A binder approaching this bacterial 2Fe-2S ferredoxin-type domain faced two kinds of chemistry side by side. One was a loop rich in glycine, alanine and cysteine, with few large side chains to grip. The other was an acidic helical stretch, whose carboxylates are costly to strip of water.

The target sequence was: MPNIIFIQPDKSEQHISVTSGTSVKDGAVDNSVVGIDANCGGSCACATCHIYIAPEWVGKIEGAEEEENDLLDSATNVQDNSRLSCQIVMTDAMDGLKVYVPVSA

The starting design, a helical minibinder of 83 residues, was: SEAYEREIIFRNARRIGLLDELLRLLRESPDALIAMIQAYRLNIKMHRGELTQEDKALFSRVGEKHYPIMMIIIKVNKYMREQ

Every structure and every effect on binding described here was a computational judgement drawn from a predicted interface, and none was measured. The binder met the target with its third, fourth and fifth helices. Each design was made from, and compared with, the best sequence up to that point, called the parent sequence.

## Design 1

Q53E/F59L altered the binder's fourth helix, where Gln53 had hydrogen-bonded to target Asn39 and Phe59 had rested on target Ala45 and Cys46. When it was applied, contact with the target was predicted to weaken sharply. No reliable bound arrangement emerged. A new carboxylate near an acidic surface may have been unwelcome, but the two substitutions could not be separated.

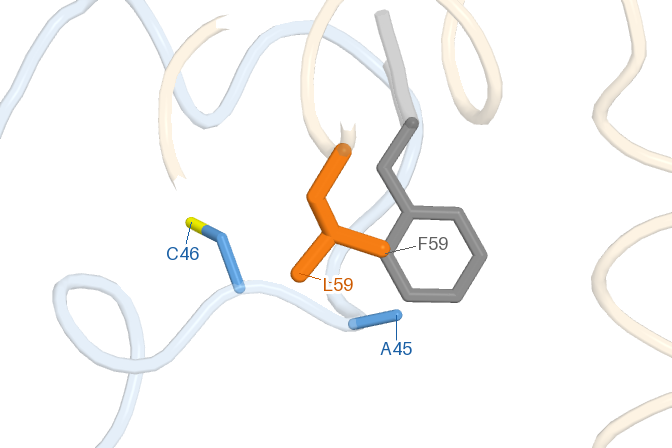
F59L beside target Ala45 and Cys46, with the old side chain gray, the new one orange and target residues blue. Here and below, any dashes link polar atoms that lie close in one sampled model; a bond that most other predictions lack is treated as absent in the text.

## Design 2

In H47Y/M71L/K78Y, binder His47 had grazed target Asp73, Ser74 and Thr76, Met71 had lain against target Glu67 and Leu71, and Lys78 had formed a salt bridge with target Asp70. Under these substitutions, predicted binding was much worse. The complex could not be placed with confidence, though losing the lysine's charge was a plausible cost.

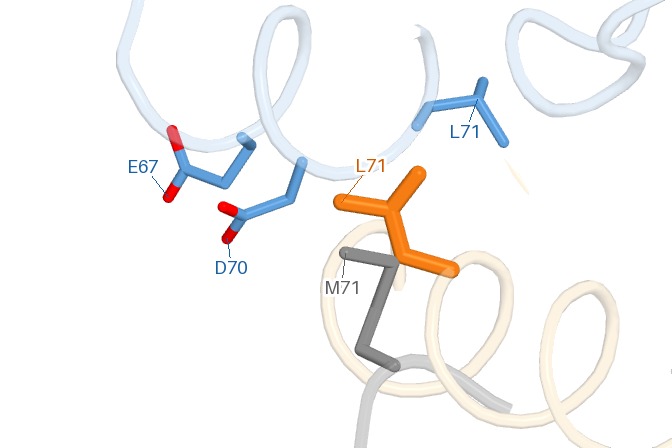
M71L with target Glu67, Asp70 and Leu71.

## Design 3

M46W/F59W/M70I replaced three nonpolar binder residues. Met46 had touched target Cys46, Ala47 and Ser74, Phe59 target Ala45 and Cys46, and Met70 target Ala45. The modelled interface was likely poorer than that of the parent sequence. Its geometry was uncertain, but two tryptophans may have crowded the loop.

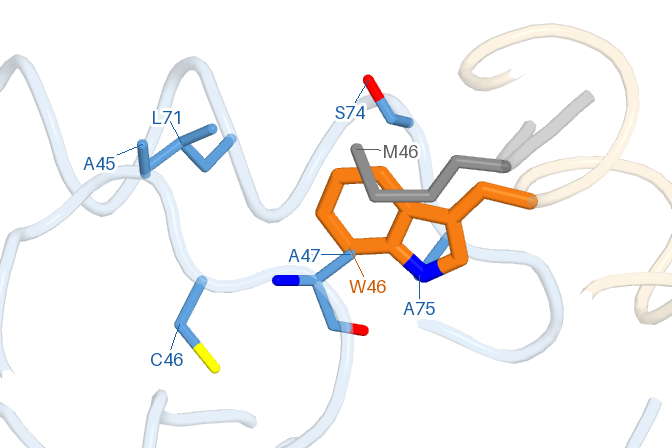
M46W among target Cys46, Ala47, Leu71 and Ser74.

## Design 4

M46Q/F59L/I74L changed the binder's loop contacts Met46 and Phe59, together with Ile74, which had packed against target Asp70 and Leu71. The model indicated severely impaired binding. It offered no trustworthy complex, so the loss could not be traced to any one substitution.

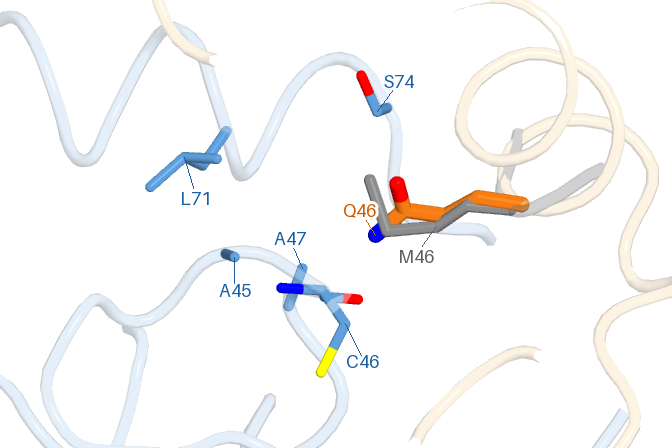
M46Q, laid onto the parent's pose, near target Cys46, Ala47 and Ser74.

## Design 5

M46F/A57G/G63S put a ring in place of binder Met46, which had bridged the target's loop and Ser74, and changed Ala57 and Gly63, which had brushed target Asn39 and Ser43 respectively. Predicted affinity fell steeply, and no dependable pose was found. The ring may have fitted badly, or the new glycine may have loosened the fourth helix.

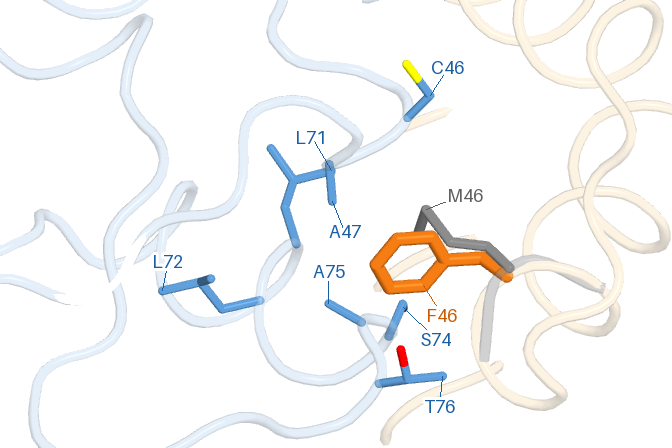
M46F, laid onto the parent's pose, near target Cys46, Ala47, Leu71 and Ser74.

## Design 6

G63H/I74Y enlarged binder Gly63, at the edge of target Ser43, and Ile74, which had sat on target Asp70 and Leu71. In the prediction, the binder held the target far less firmly. Its placement was unresolved, but either ring could have demanded more room than was available.

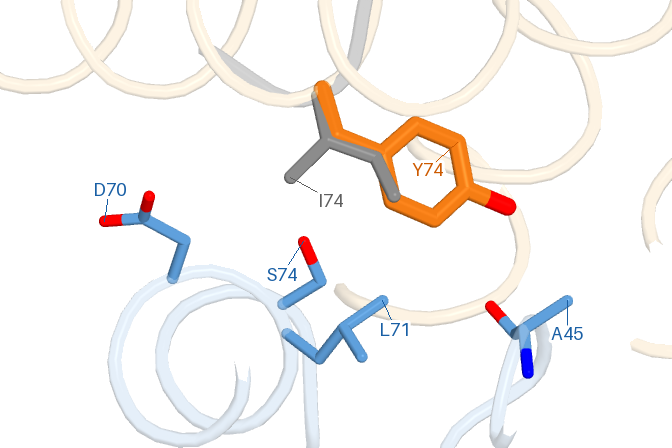
I74Y, laid onto the parent's pose, with target Asp70, Leu71 and Ser74.

## Design 7

Q53E/I74A acidified the binder's partner for target Asn39 and trimmed its contact with target Asp70 and Leu71 to a methyl group. Contact with the target was expected to weaken greatly. With no credible complex to inspect, repulsion from nearby target Asp37 and lost packing both remained possible causes.

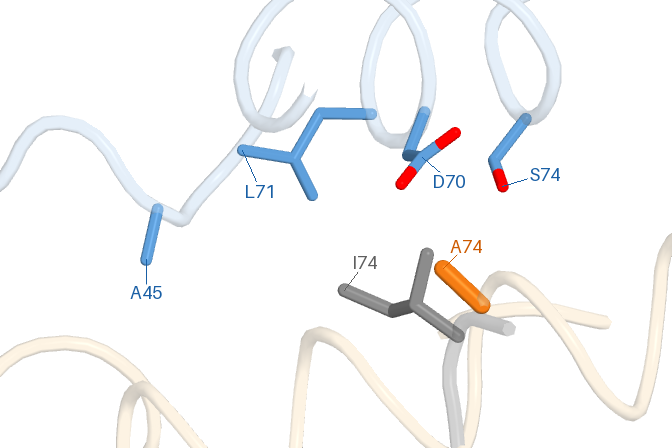
I74A with target Ala45, Asp70 and Leu71.

## Design 8

H47F/I74L changed binder His47, lightly touching target Asp73, Ser74 and Thr76, and Ile74, against target Asp70 and Leu71. Computed binding was worse, and the pose was uncertain. Phenylalanine offered that polar patch no hydrogen bonds, although leucine's different branching might equally have mattered.

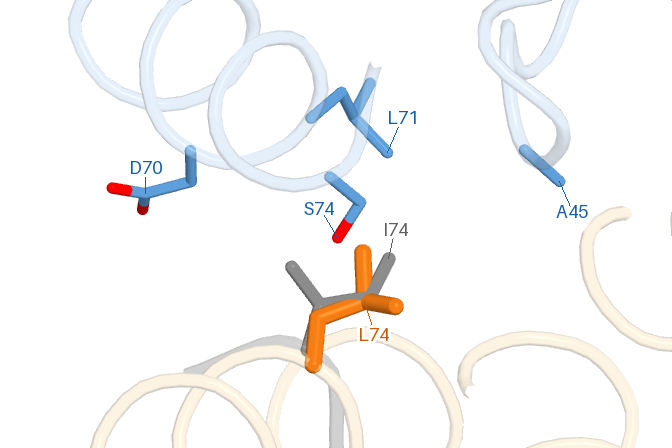
I74L with target Asp70, Leu71 and Ser74.

## Design 9

N43H/Q53E/M71R replaced the binder's hydrogen-bond partners for target Ser74 and Asn39, and its methionine on target Glu67 and Leu71. The predicted interface was likely inferior to the parent's, again without a settled geometry. Every design bearing Glu53 had fared poorly, which cast suspicion on that charge without isolating it. The starting design remained the parent sequence.

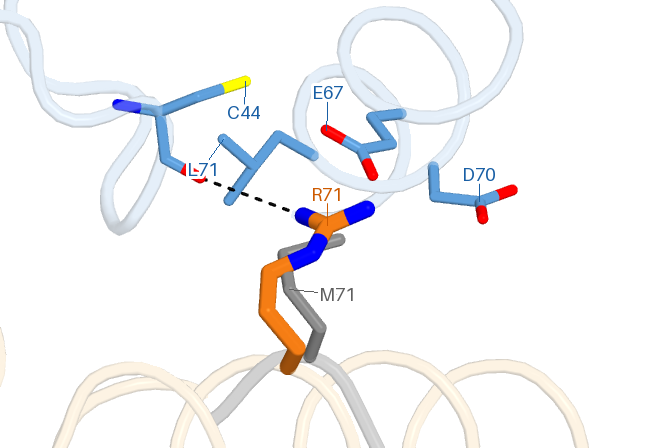
M71R near target Glu67, Asp70 and Leu71.

## Design 10

H47K/M70Y/I74V changed binder His47, barely reaching target Asp73, Ser74 and Thr76, Met70, on target Ala45, and Ile74, on target Asp70 and Leu71. The model indicated improved binding, and this became the parent sequence.

Binder Lys47 hydrogen-bonded to the backbone of target Asp73 and Ala75, and packed on target Ser74 while forming a main-chain hydrogen bond with it. Binder Tyr70 kept the packing on target Ala45 and added a hydrogen bond to its backbone. Val74 preserved the isoleucine's contacts, while binder Lys56 left target Thr48. The gain probably came from donors reaching exposed main-chain carbonyls, which even small residues offer, though no single substitution could claim it.

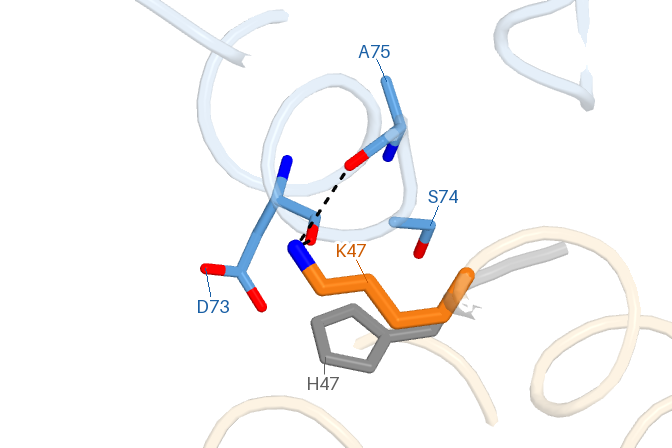
H47K with target Asp73, Ser74 and Ala75.

## Design 11

K47L/F59M/V74I replaced binder Lys47, with its hydrogen bonds to target residues 73 to 75, Phe59, on target Cys46, and Val74, on target Asp70 and Leu71. Predicted affinity dropped sharply.

Binder Leu47 still packed on target Ser74 but made no hydrogen bonds, while Met59 and Ile74 kept their predecessors' contacts. Binder Lys56 and Arg81 lost their salt bridges, although Lys78 gained one with target Asp73. The vanished hydrogen bonds at position 47 were the likeliest cause.

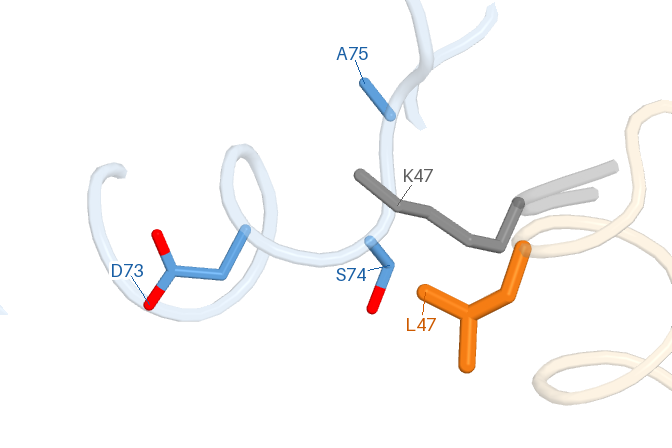
K47L with target Asp73, Ser74 and Ala75.

## Design 12

M46Q/V62I changed binder Met46, against target Cys46, Ala47 and Ser74, and Val62, which had no steady target contact. The binder was predicted to hold the target more firmly, and both substitutions were carried forward.

Binder Gln46 retained the packing and added a hydrogen bond to the backbone of target Ala47, plausibly because glutamine combines a methionine-like reach with a polar tip. Ile62 made no lasting contact, but an indirect contribution was possible. M46Q had also appeared in design 4, so its value evidently depended on the surrounding sequence.

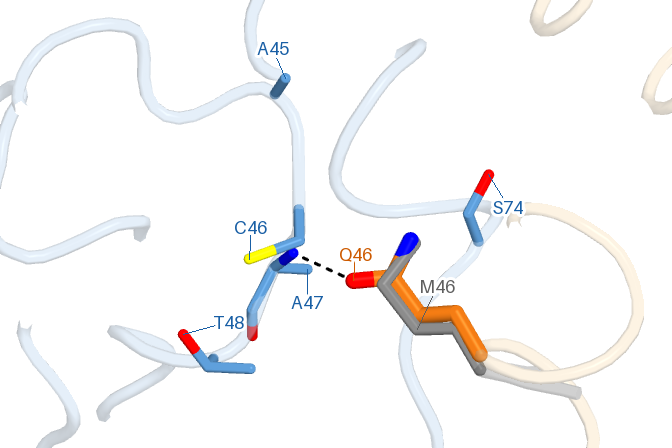
M46Q with target Cys46, Ala47, Thr48 and Ser74.

## Design 13

N43A/F59L/V74A shrank three binder side chains. Asn43 had hydrogen-bonded to target Ser74, Phe59 had covered target Ala45 and Cys46, and Val74 had touched target Asp70 and Leu71. Contact with the target was expected to weaken.

Both alanines scarcely reached their partners, and Leu59 kept only target Cys46. The backbone hydrogen bond of binder Gln46 shifted from target Ala47 to Cys46. The alanines were probably too short to maintain the fit along the target's helix.

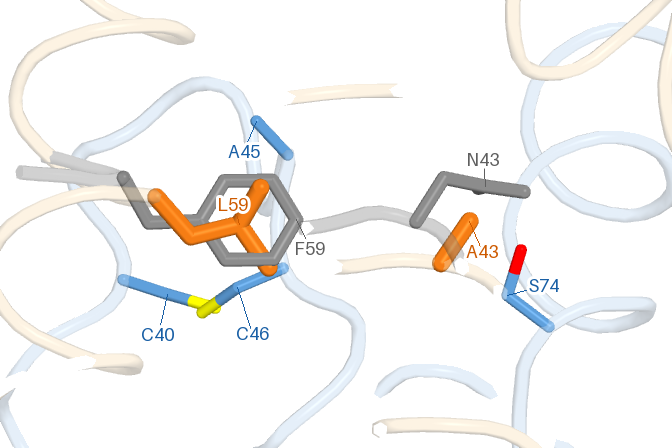
F59L and N43A with target Ala45, Cys46 and Ser74.

## Design 14

F59L/Y67R/E82Q changed binder Phe59, on target Ala45 and Cys46, Tyr67, which had packed on and hydrogen-bonded to target Glu67, and Glu82, then without a steady contact. Predicted binding was better, making this the parent sequence.

Binder Arg67 formed a salt bridge with target Glu67, and Leu59 packed on target Cys46. Binder Ser60 gained a hydrogen bond to the backbone of target Cys40, and Lys56 regained target Thr48. Gln82 touched nothing consistently but removed a charge that had lain near target Asp73 in the starting design. Better charge complementarity was a reasonable explanation. Leu59, present in several poorer designs, appeared at least tolerable here.

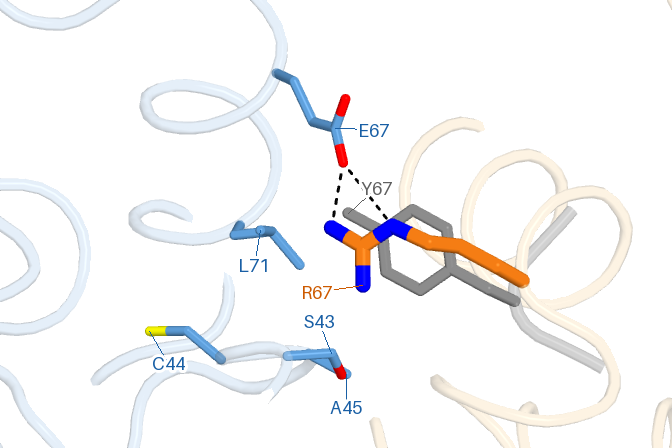
Y67R near target Ser43, Glu67 and Leu71.

## Design 15

Q46M/K56P/L59F replaced binder Gln46, bonded to the backbone of target Ala47, Lys56, paired with target Asp37 and packed on Asn39 and Thr48, and Leu59, on target Cys46. The modelled interface was likely worse than the parent's.

Met46 packed without a hydrogen bond, Phe59 kept target Cys46, and Pro56 touched only target Asn39. Binder Gln53 also lost its bond to that asparagine. Proline removed a salt bridge and may have distorted the fourth helix, so the reversion at position 46 could not be blamed alone.

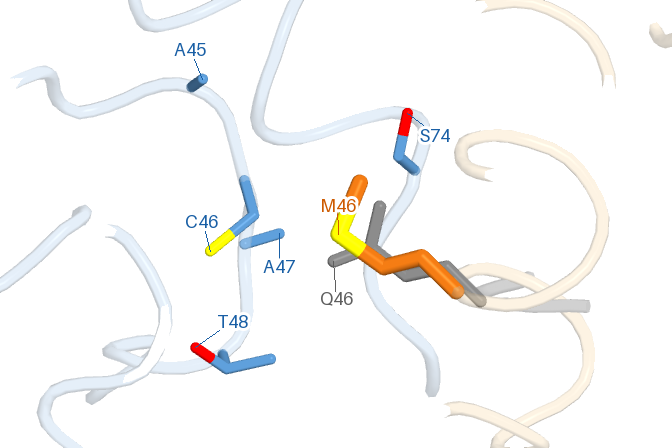
Q46M with target Cys46, Ala47 and Ser74.

## Design 16

K47E/R67K reversed the charge of binder Lys47, bonded to the backbone of target residues 73 to 75, and shortened Arg67, paired with target Glu67. The model indicated greatly impaired binding.

Lys67 preserved the salt bridge, but Glu47 only skimmed target Ser74 and Thr76. Binder Ser60 and Val74 also lost some packing. A carboxylate cannot donate hydrogen bonds to carbonyls and would be repelled by target Asp73, making position 47 the stronger suspect.

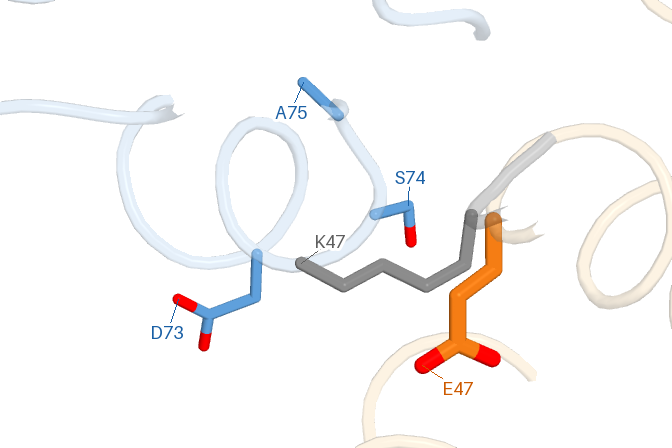
K47E with target Asp73, Ser74 and Ala75.

## Design 17

N43T/Q46L/K78N changed binder Asn43, bonded to target Ser74, Gln46, bonded to the backbone of target Ala47, and Lys78, paired with target Asp70. Computed affinity went down.

Thr43 lost steady contact, Leu46 only packed on target Cys46, and Asn78 traded the salt bridge for a bond to the backbone of target Asp70. Binder Arg81 made a similar trade at target Asp73, and Lys47 lost its main-chain bond to target Ser74. The polar network seemed to have frayed at several points.

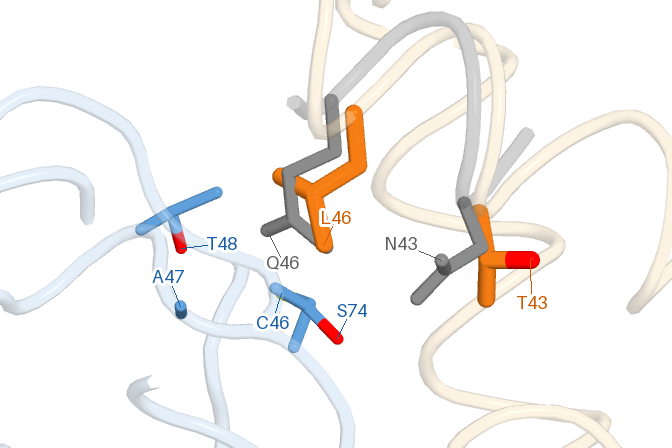
Q46L and N43T with target Cys46, Ala47 and Ser74.

## Design 18

Q46L/Q53H/R81Y replaced the binder's hydrogen-bond partners for target Ala47 and Asn39, and the arginine paired with target Asp73. The binder was predicted to hold the target much less firmly.

His53 kept the bond to target Asn39, but Leu46 merely packed on target Cys46 and Ser74, and Tyr81 made no steady contact. Binder Lys47 again lost its main-chain bond. Binder Lys78 picked up target Asp73, apparently without compensating for the polar contacts lost at positions 46, 47 and 81.

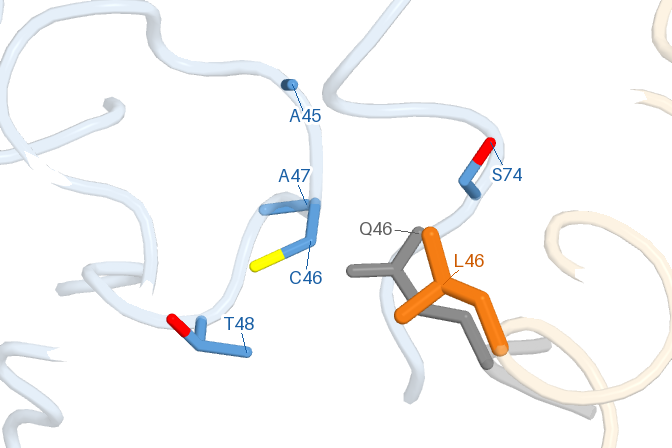
Q46L with target Cys46, Ala47 and Ser74.

## Design 19

R48F/Y70D/M71K changed binder Arg48, grazing target Thr76, Tyr70, bonded to the backbone of target Ala45 and packed on it and Leu71, and Met71, against target Glu67 and Leu71. Contact with the target was expected to weaken.

Phe48 stayed peripheral, Asp70 of the binder hardly reached target Ala45, and Lys71 packed only on target Glu67. Binder Ser60 lost target Cys40. Uncovering target Leu71 and losing backbone bonds probably hurt, as might the added negative charge at position 70.

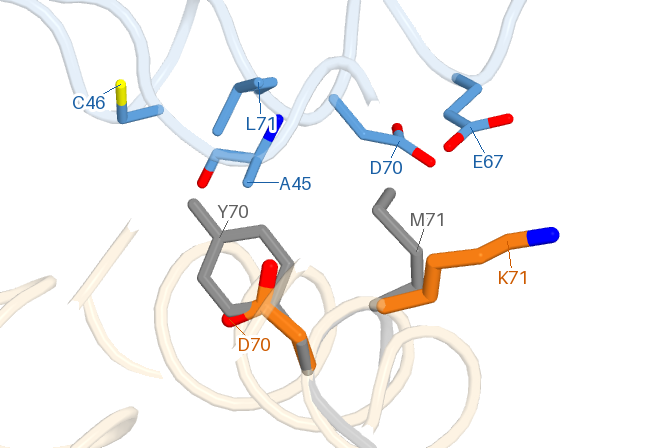
M71K and Y70D with target Ala45, Glu67 and Leu71.

## What the target wanted

The best sequence was design 14, which carried M46Q/H47K/F59L/V62I/Y67R/M70Y/I74V/E82Q. It had a confidently modelled interface and was predicted to bind far better than the starting design.

Its sequence was: SEAYEREIIFRNARRIGLLDELLRLLRESPDALIAMIQAYRLNIKQKRGELTQEDKALLSRIGEKHRPIYMIIVKVNKYMRQQ

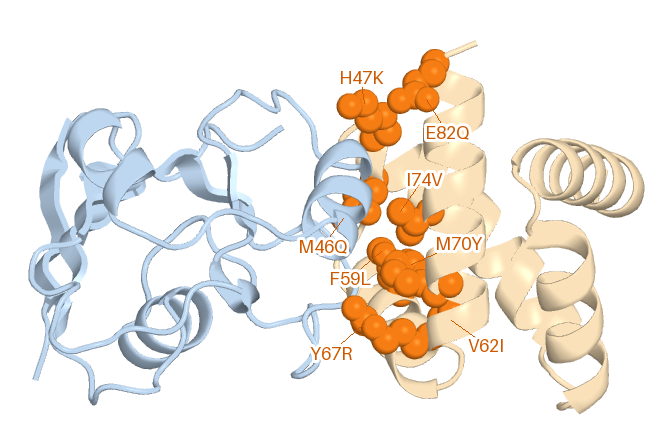
The final complex, with the target pale blue, the binder pale orange and side chains that differ from the start as orange spheres.

The predictions favored hydrogen bonds to the target's backbone: from binder Gln46 to target Ala47, from Lys47 to target Asp73 and Ala75, from Ser60 to target Cys40, and from Tyr70 to target Ala45. Neutral polar residues at binder positions 43 and 53 served target Ser74 and Asn39.

They also favored positive charges facing the acids, with binder Lys56, Arg67, Lys78 and Arg81 meeting target Asp37, Glu67, Asp70 and Asp73 respectively. Moderately sized nonpolar residues completed the fit, binder Leu59 on target Cys46, and Met71 and Val74 on target Leu71.

Predicted binding suffered in designs with acids at binder positions 47, 53 or 70, leucine or aromatics at 46, nonpolar residues at 47, alanine or tyrosine at 74, proline at 56, or neutral replacements at 78 or 81. Because substitutions always came in groups, these preferences were inferences from recurring patterns and contacts.